A binder for this Campylobacter thioesterase superfamily protein faces a site of mixed chemistry. Oily side chains on strands and loops lie beside charged groups and exposed backbone. Covering an oily patch releases water favourably, but covering a polar group has a cost unless the binder offers it a new partner.

The target sequence: MRVFKMRVEFYDVDSMEVAWHGNYVKFIEAARCAFLREVGYTYDDMKKDGFAYPIVKMDFKFIHPAFFGDELDVEVALLECDTFLKFSYKIKNAQSGKLLCKATTSQVCVEIDGLKTCFILPEVARKRLEKERG

The starting design, a 78-residue minibinder: MRKLTSEEAEEELMKELMKIDPPFFRKFYQRVMESGNLRYLMELIQDYIDEHPEFADKVKARVREVAERYQGSSEASQ

Every binding label here rests on a computed assessment of a predicted structure, with nothing measured. Mutations are always in the binder, and each variant is compared with its parent sequence, the best design so far.

## Variant 1: position 67

Is the Ala67→Val variant predicted to bind the target more tightly than the parent sequence does?

Result: No, far less tightly in the prediction.

Ala67, in the binder's fourth helix, rests against target Phe119 and Ile120. With valine, the binder cannot be placed with confidence. A branched side chain may simply need more room than this spot offers.

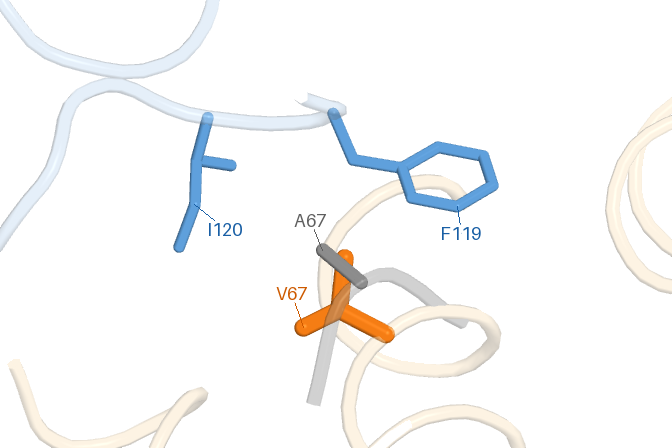
Ala67→Val beside target Phe119 and Ile120, with the old side chain gray, the new one orange and target residues blue. These views use one predicted model apiece and draw its polar contacts as dashes; the discussion ignores those that don't recur across predictions.

## Variant 2: position 13

Should we expect Leu13→Tyr to strengthen or weaken the complex?

Result: It weakens the modelled complex.

Both residues reach target Phe119 from helix 1, but the surroundings change. Binder Leu41 and Ile45 now touch that ring, Ala9 leaves it, and Asp47 loses its salt bridge to target Lys57. The larger tyrosine seems to fit only by disturbing its neighbours.

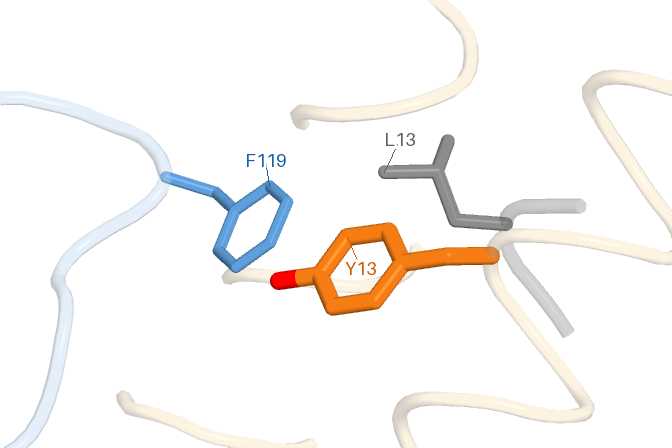
Leu13→Tyr beside target Phe119.

## Variant 3: position 9

How does Ala9→Phe affect predicted binding?

Result: Unfavourably, as predicted binding suffers.

Ala9 is another helix 1 contact with target Phe119. Two aromatic rings can pair well, but this variant yields no reliable bound arrangement, which suggests there is too little space for a second ring.

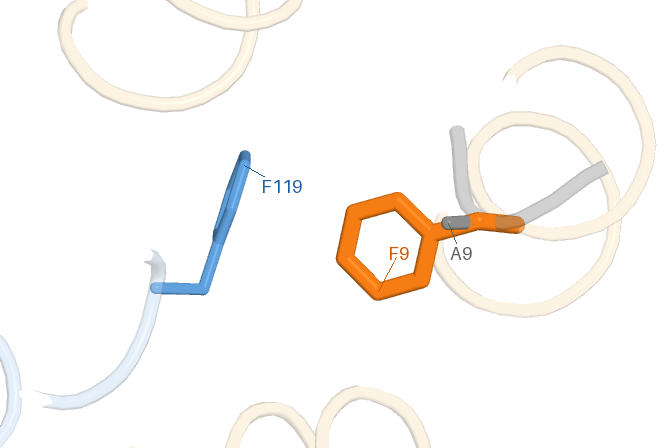
Ala9→Phe beside target Phe119.

## Variant 4: positions 42, 63 and 77

What's the verdict on Met42→Gln + Val63→Ile + Ser77→Tyr?

Result: Unfavourable, with weaker binding expected.

Met42, in helix 3, spans target Phe84, Val108 and Phe119. In a shifted pose, glutamine gives up Val108 and hydrogen-bonds to the target backbone at Cys118 and Phe119. Ile63 keeps valine's contact with target Phe119, while Tyr77, in a loop, grazes target Asp49. A polar amide may be a poor substitute in oily surroundings, though its effect is not isolated.

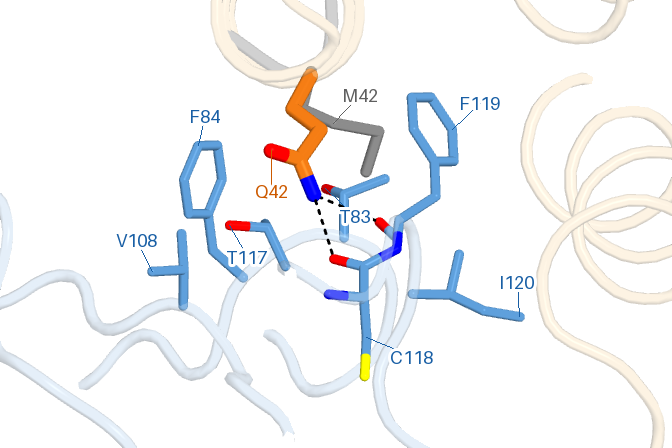
Met42→Gln near target Phe84, Val108, Cys118 and Phe119, with the old binder laid onto the new pose.

## Variant 5: positions 9, 50 and 70

Is Ala9→Glu + Asp50→Glu + Tyr70→Ala a gain, a loss or neutral for computed binding?

Result: A computed loss.

Glu9 gains a salt bridge to target Lys116, but Glu50, in helix 3, pairs only with target Lys57, where aspartate also held Lys86. Trimming Tyr70 in helix 4 removes its contacts with target Lys116 and Phe119 and its hydrogen bond to the Thr117 backbone. Binder Gln71 lets go of the same loop. Together, these losses probably outweigh the new charge pair.

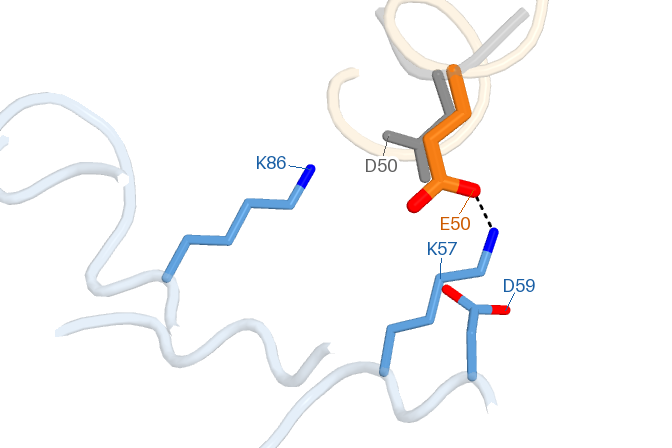
Asp50→Glu among target Lys57, Asp59 and Lys86.

## Variant 6: position 46

Is the Gln46→Leu variant expected to bind more tightly than the parent sequence?

Result: Yes, it is predicted to bind far more tightly.

Gln46, in helix 3, touches target Phe84 and hydrogen-bonds to Ser106. Leucine lies against both and against target Lys57, whose long stem is itself oily. Better nonpolar packing appears to more than repay that hydrogen bond and two others lost elsewhere. Leu46 is carried forward.

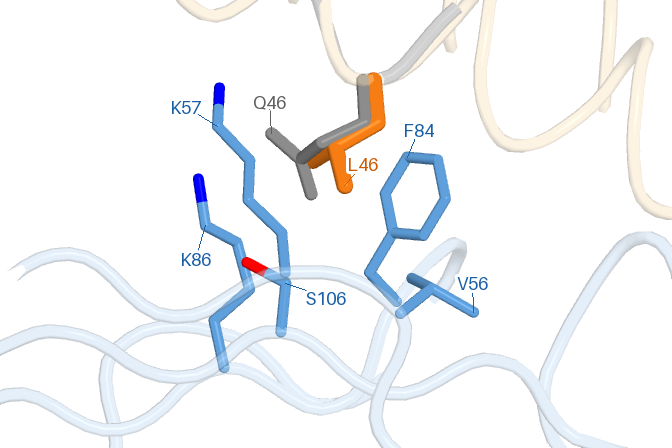
Gln46→Leu among target Lys57, Phe84 and Ser106.

## Variant 7: position 63

Does Val63→Trp strengthen or weaken the modelled complex?

Result: It is predicted to weaken it greatly.

Val63, in helix 4, meets target Phe119. Tryptophan adds target Thr83, Phe84 and a hydrogen bond to the Phe119 backbone. However, binder Ile45 loses target Phe84, and binder Leu38 loses target Thr117. The bulky ring may wedge apart surfaces that already fit.

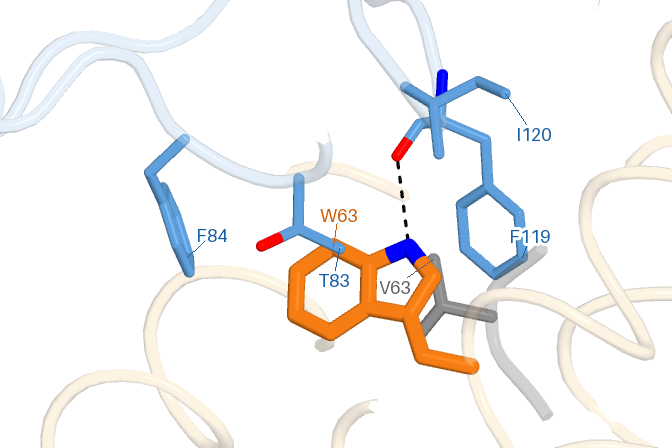
Val63→Trp near target Thr83, Phe84 and Phe119.

## Variant 8: positions 64 and 67

What does Arg64→Phe + Ala67→Leu do to predicted binding?

Result: Predicted binding suffers badly.

Arg64, in helix 4, only skims target Asp82 and Ile120, whereas Ala67 sits against target Phe119 and Ile120. No trustworthy pose emerges for the variant. Crowding at position 67 would agree with the valine result, although Phe64 may contribute.

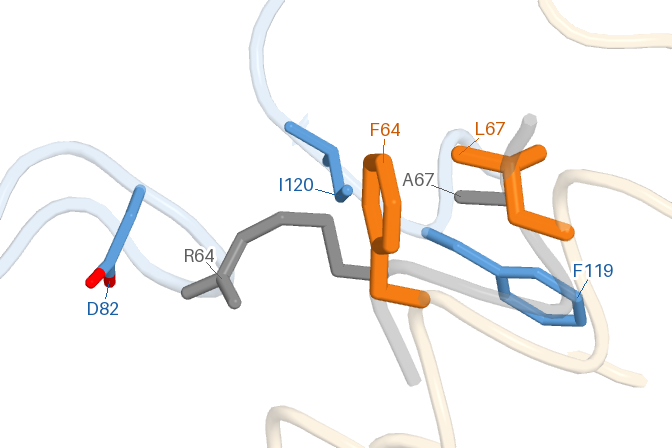
Arg64→Phe + Ala67→Leu near target Asp82, Phe119 and Ile120.

## Variant 9: position 75

What's the verdict on Glu75→Ala?

Result: Neutral, with computed binding about the same.

Glu75, in the binder's tail, has no lasting target contact. Alanine is modelled against target Ile120, with its backbone hydrogen-bonded to target Arg126. These contacts bring no clear benefit, perhaps because the tail is mobile, and the parent sequence stays.

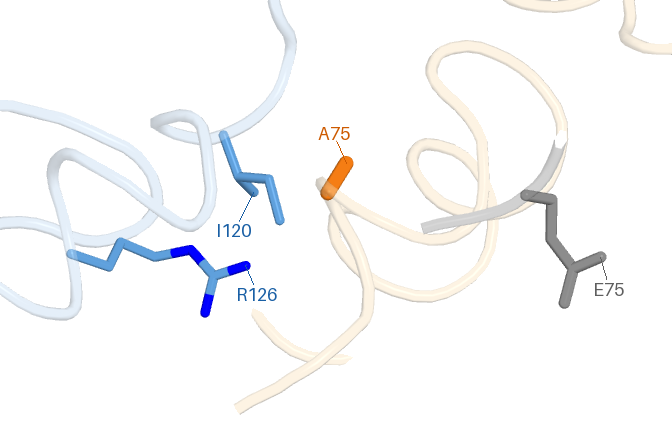
Glu75→Ala near target Ile120 and Arg126, with the old binder laid onto the new pose.

## Variant 10: positions 38 and 75

For predicted binding, is Leu38→Ala + Glu75→Ala a gain, a loss or neutral?

Result: A predicted gain.

Leu38, in helix 3, touches target Thr117 and Phe119, and alanine here keeps only Thr117. Binder Tyr70 recovers its hydrogen bond to that threonine's backbone, lost when Leu46 arrived. Ala75 makes no steady contact and was neutral alone, so Ala38 is the likelier cause, perhaps by letting the target loop settle. Both mutations are kept.

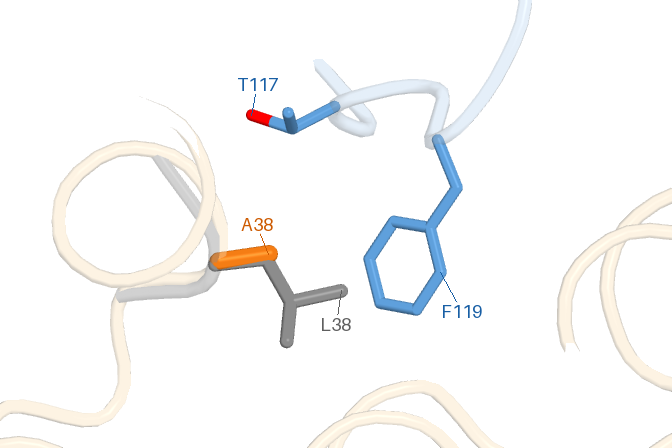
Leu38→Ala beside target Thr117 and Phe119.

## Variant 11: position 46 again

Is the Leu46→Gln variant predicted to bind more tightly than its parent sequence?

Result: No, it is expected to bind less tightly.

Glutamine restores the hydrogen bond to target Ser106 and touches target Lys57, Phe84 and Lys86, but binder Ile49 comes away from Phe84. This reversal supports the idea that position 46 suits a nonpolar side chain.

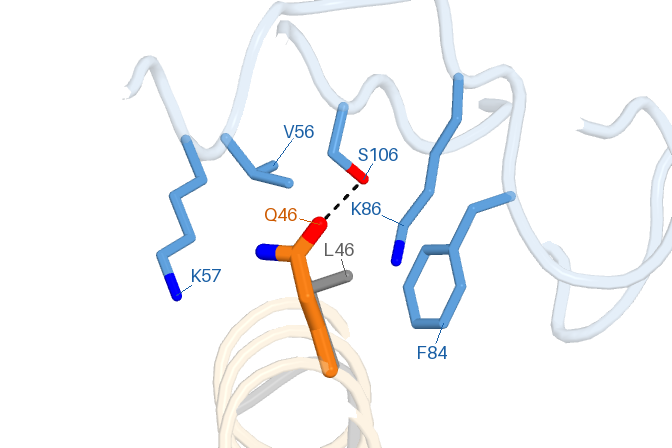
Leu46→Gln among target Lys57, Phe84, Lys86 and Ser106.

## Variant 12: positions 11, 39 and 43

Should Glu11→Asp + Arg39→Met + Glu43→Lys be expected to strengthen or weaken the complex?

Result: It strengthens the modelled complex.

In helix 3, Arg39 touches target Pro54, while methionine instead lies on target Val108 and Thr117. Position 43 stays against target Val56 despite its reversed charge, and position 11, in helix 1, has no stable contact either way. Methionine's oily packing is a plausible cause, but it is not tested alone. All three mutations join the parent sequence.

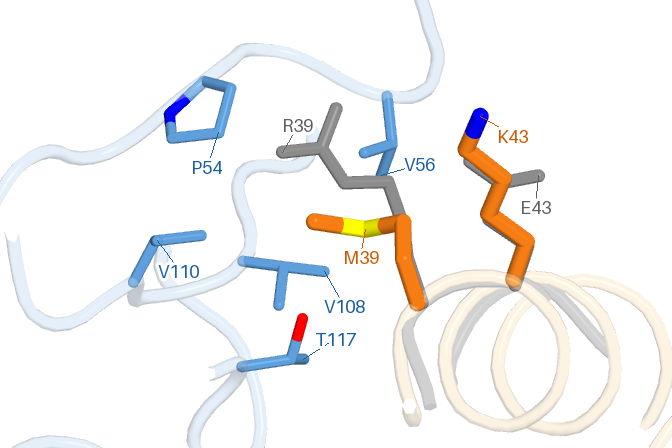
Arg39→Met + Glu43→Lys near target Pro54, Val56, Val108 and Thr117.

## Variant 13: positions 39, 42 and 64

How does Met39→Ile + Met42→Val + Arg64→Pro affect computed binding?

Result: Very unfavourably, with a large drop in computed binding.

Between them, the two methionines cover target Phe84, Val108, Thr117 and Phe119. The variant's placement is too uncertain to read new contacts. Shorter, branched replacements may lack the reach, and proline may disrupt helix 4.

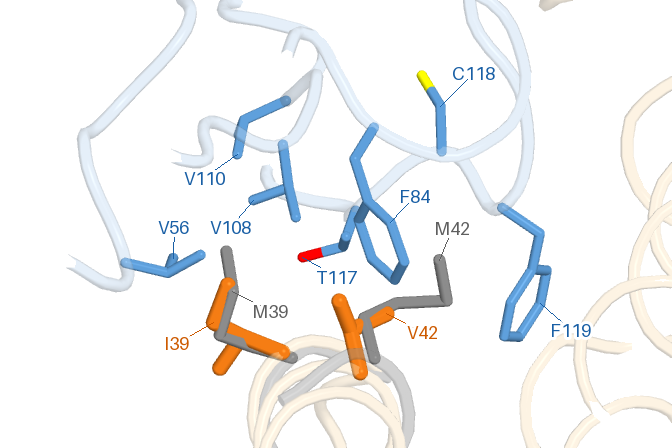
Met39→Ile + Met42→Val near target Phe84, Val108, Thr117 and Phe119.

## Variant 14: positions 39, 46 and 75

What's the verdict on Met39→Arg + Leu46→Lys + Ala75→Glu?

Result: Unfavourable, with weaker predicted binding.

Arg39 trades target Val108 for Pro54, and Glu75 finds no steady partner. Lys46 keeps leucine's neighbours and hydrogen-bonds to target Ser106, but puts a positive charge near target Lys86, which loses its salt bridge to binder Asp50. Repulsion is probably part of the cost.

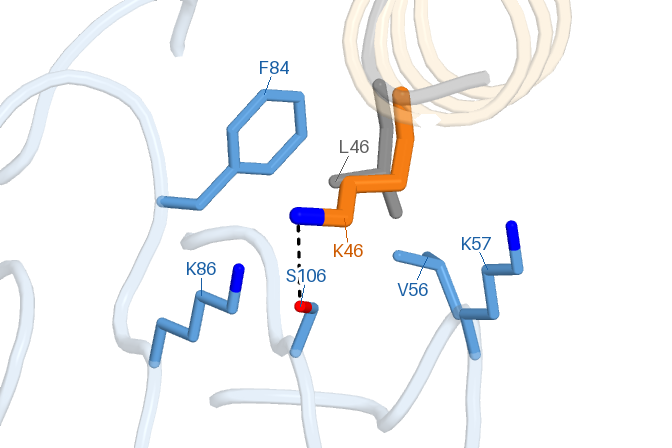
Leu46→Lys among target Lys57, Phe84, Lys86 and Ser106.

## Variant 15: position 74

Does Ser74→Asp count as a gain, a loss or neutral for modelled binding?

Result: Neutral in the prediction.

Neither residue holds on to the target from this spot in the tail, so the new charge presumably faces water. The mutation is not kept.

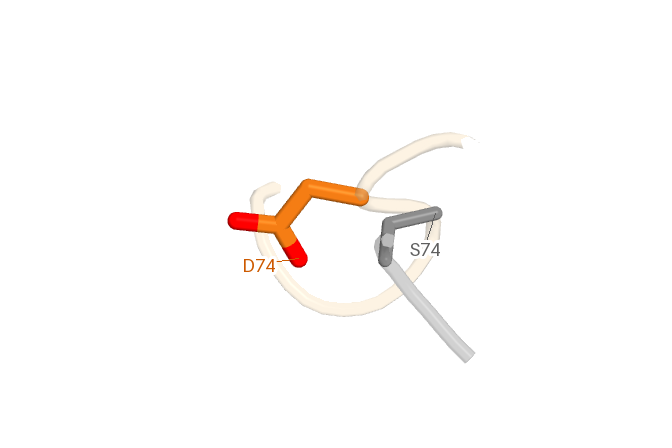
Ser74→Asp, with no target residue close enough to draw.

## Variant 16: positions 43, 64 and 70

Is Lys43→Trp + Arg64→Tyr + Tyr70→Trp expected to give tighter binding than the parent sequence?

Result: No, predicted binding is looser.

Trp43 only brushes target Val56, where lysine made firm contact. Tyr64 settles on target Ile120, and Trp70 retains tyrosine's contacts while its backbone hydrogen-bonds to target Lys116. Binder Met39 moves from target Thr117 to Val56. These mixed changes do not clearly explain the decline.

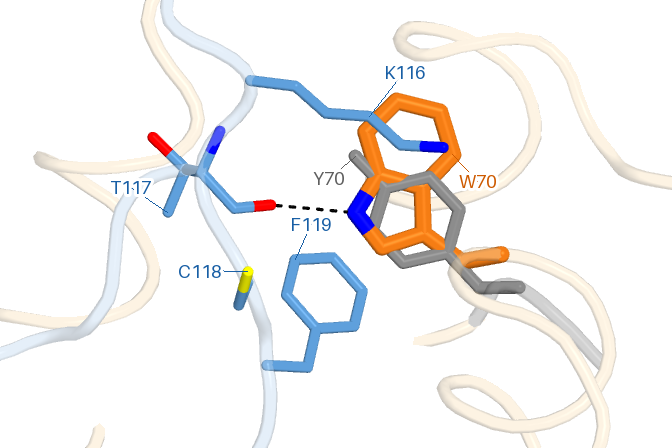
Tyr70→Trp beside target Lys116, Thr117, Cys118 and Phe119.

## Variant 17: positions 9, 37 and 45

Does Ala9→Leu + Asn37→His + Ile45→Val strengthen or weaken the predicted complex?

Result: It weakens the predicted complex sharply.

Leu9 still meets target Phe119 and Val45 still meets target Phe84 from helix 3, while His37, in a loop, drops a faint contact with target Thr117. Binder Met39 and Tyr70 also lose Thr117, and Tyr70 leaves target Lys116, although binder Gln71 gains a bond to the Thr117 backbone. Bulk at position 9 may displace this target loop, but the other mutations could share the blame.

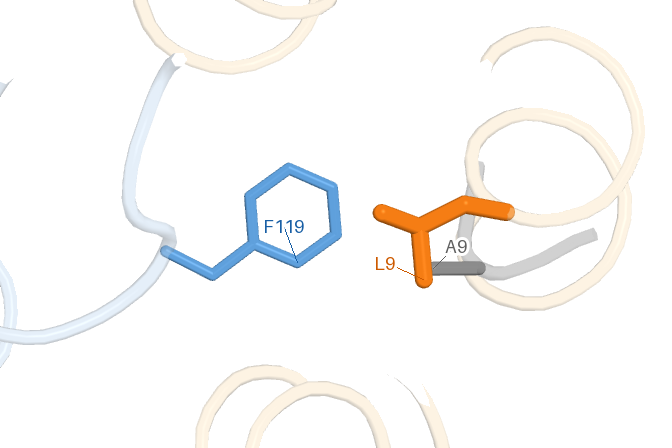
Ala9→Leu beside target Phe119.

## Variant 18: positions 9 and 43

What is the expected effect of Ala9→Gly + Lys43→Met on binding?

Result: Unfavourable, as modelled binding suffers.

Without alanine's methyl group, Gly9 scarcely reaches target Phe119, and glycine also tends to loosen helices. Met43 keeps the contact with target Val56, but binder Met39 loses target Thr117. Either mutation could be responsible.

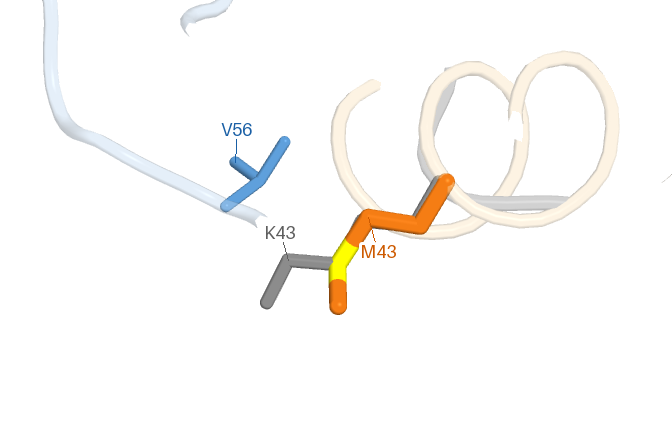
Lys43→Met beside target Val56.

## The best design

Variant 12 is the best overall, with far better predicted binding than the start. It carries Glu11→Asp + Leu38→Ala + Arg39→Met + Glu43→Lys + Gln46→Leu + Glu75→Ala.

Its sequence: MRKLTSEEAEDELMKELMKIDPPFFRKFYQRVMESGNAMYLMKLILDYIDEHPEFADKVKARVREVAERYQGSSAASQ

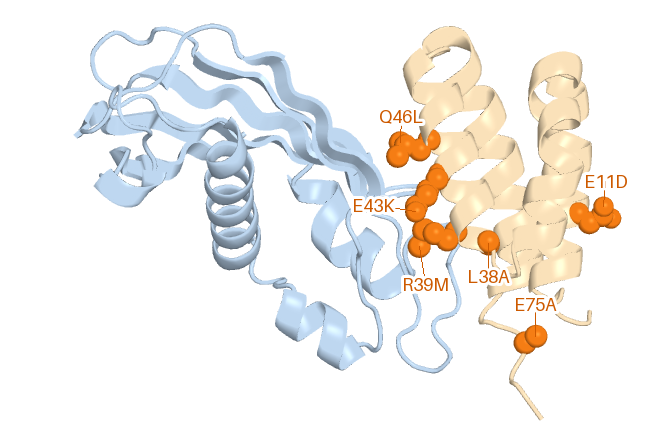
The final complex, with the target pale blue, the binder pale orange and side chains that differ from the start as orange spheres.

## What this target wants

The predictions favour a nonpolar face on binder helix 3. Met42, Ile45, Leu46 and Ile49 gather around target Phe84, and Met39 extends the cover over target Val108 and Thr117. Leucine at position 46 has the clearest support, having been tested in both directions. The methionines change only alongside other residues, so their case is less certain.

Around target Phe119 and Ile120, the predictions favour a close fit from small and medium side chains: binder Ala9, Leu13, Ala38, Val63, Val66 and Ala67. Polar contacts border this core. Binder Tyr70 and Gln71 hydrogen-bond to the target loop's backbone, the acidic Asp47 and Asp50 pair with target Lys57, Asp50 also reaches target Lys86, and binder Lys60 pairs with target Glu80.

The main thing to avoid is extra bulk at binder positions 9, 13, 63 and 67, where single enlargements all lower predicted binding. Combined mutations also caution against a positive charge at 46, a polar or shorter residue at 42, glycine or proline in the helices, and removing the ring at 70. Tail mutations at 74 and 75 do little alone, and extra contacts are no guarantee of better predicted binding.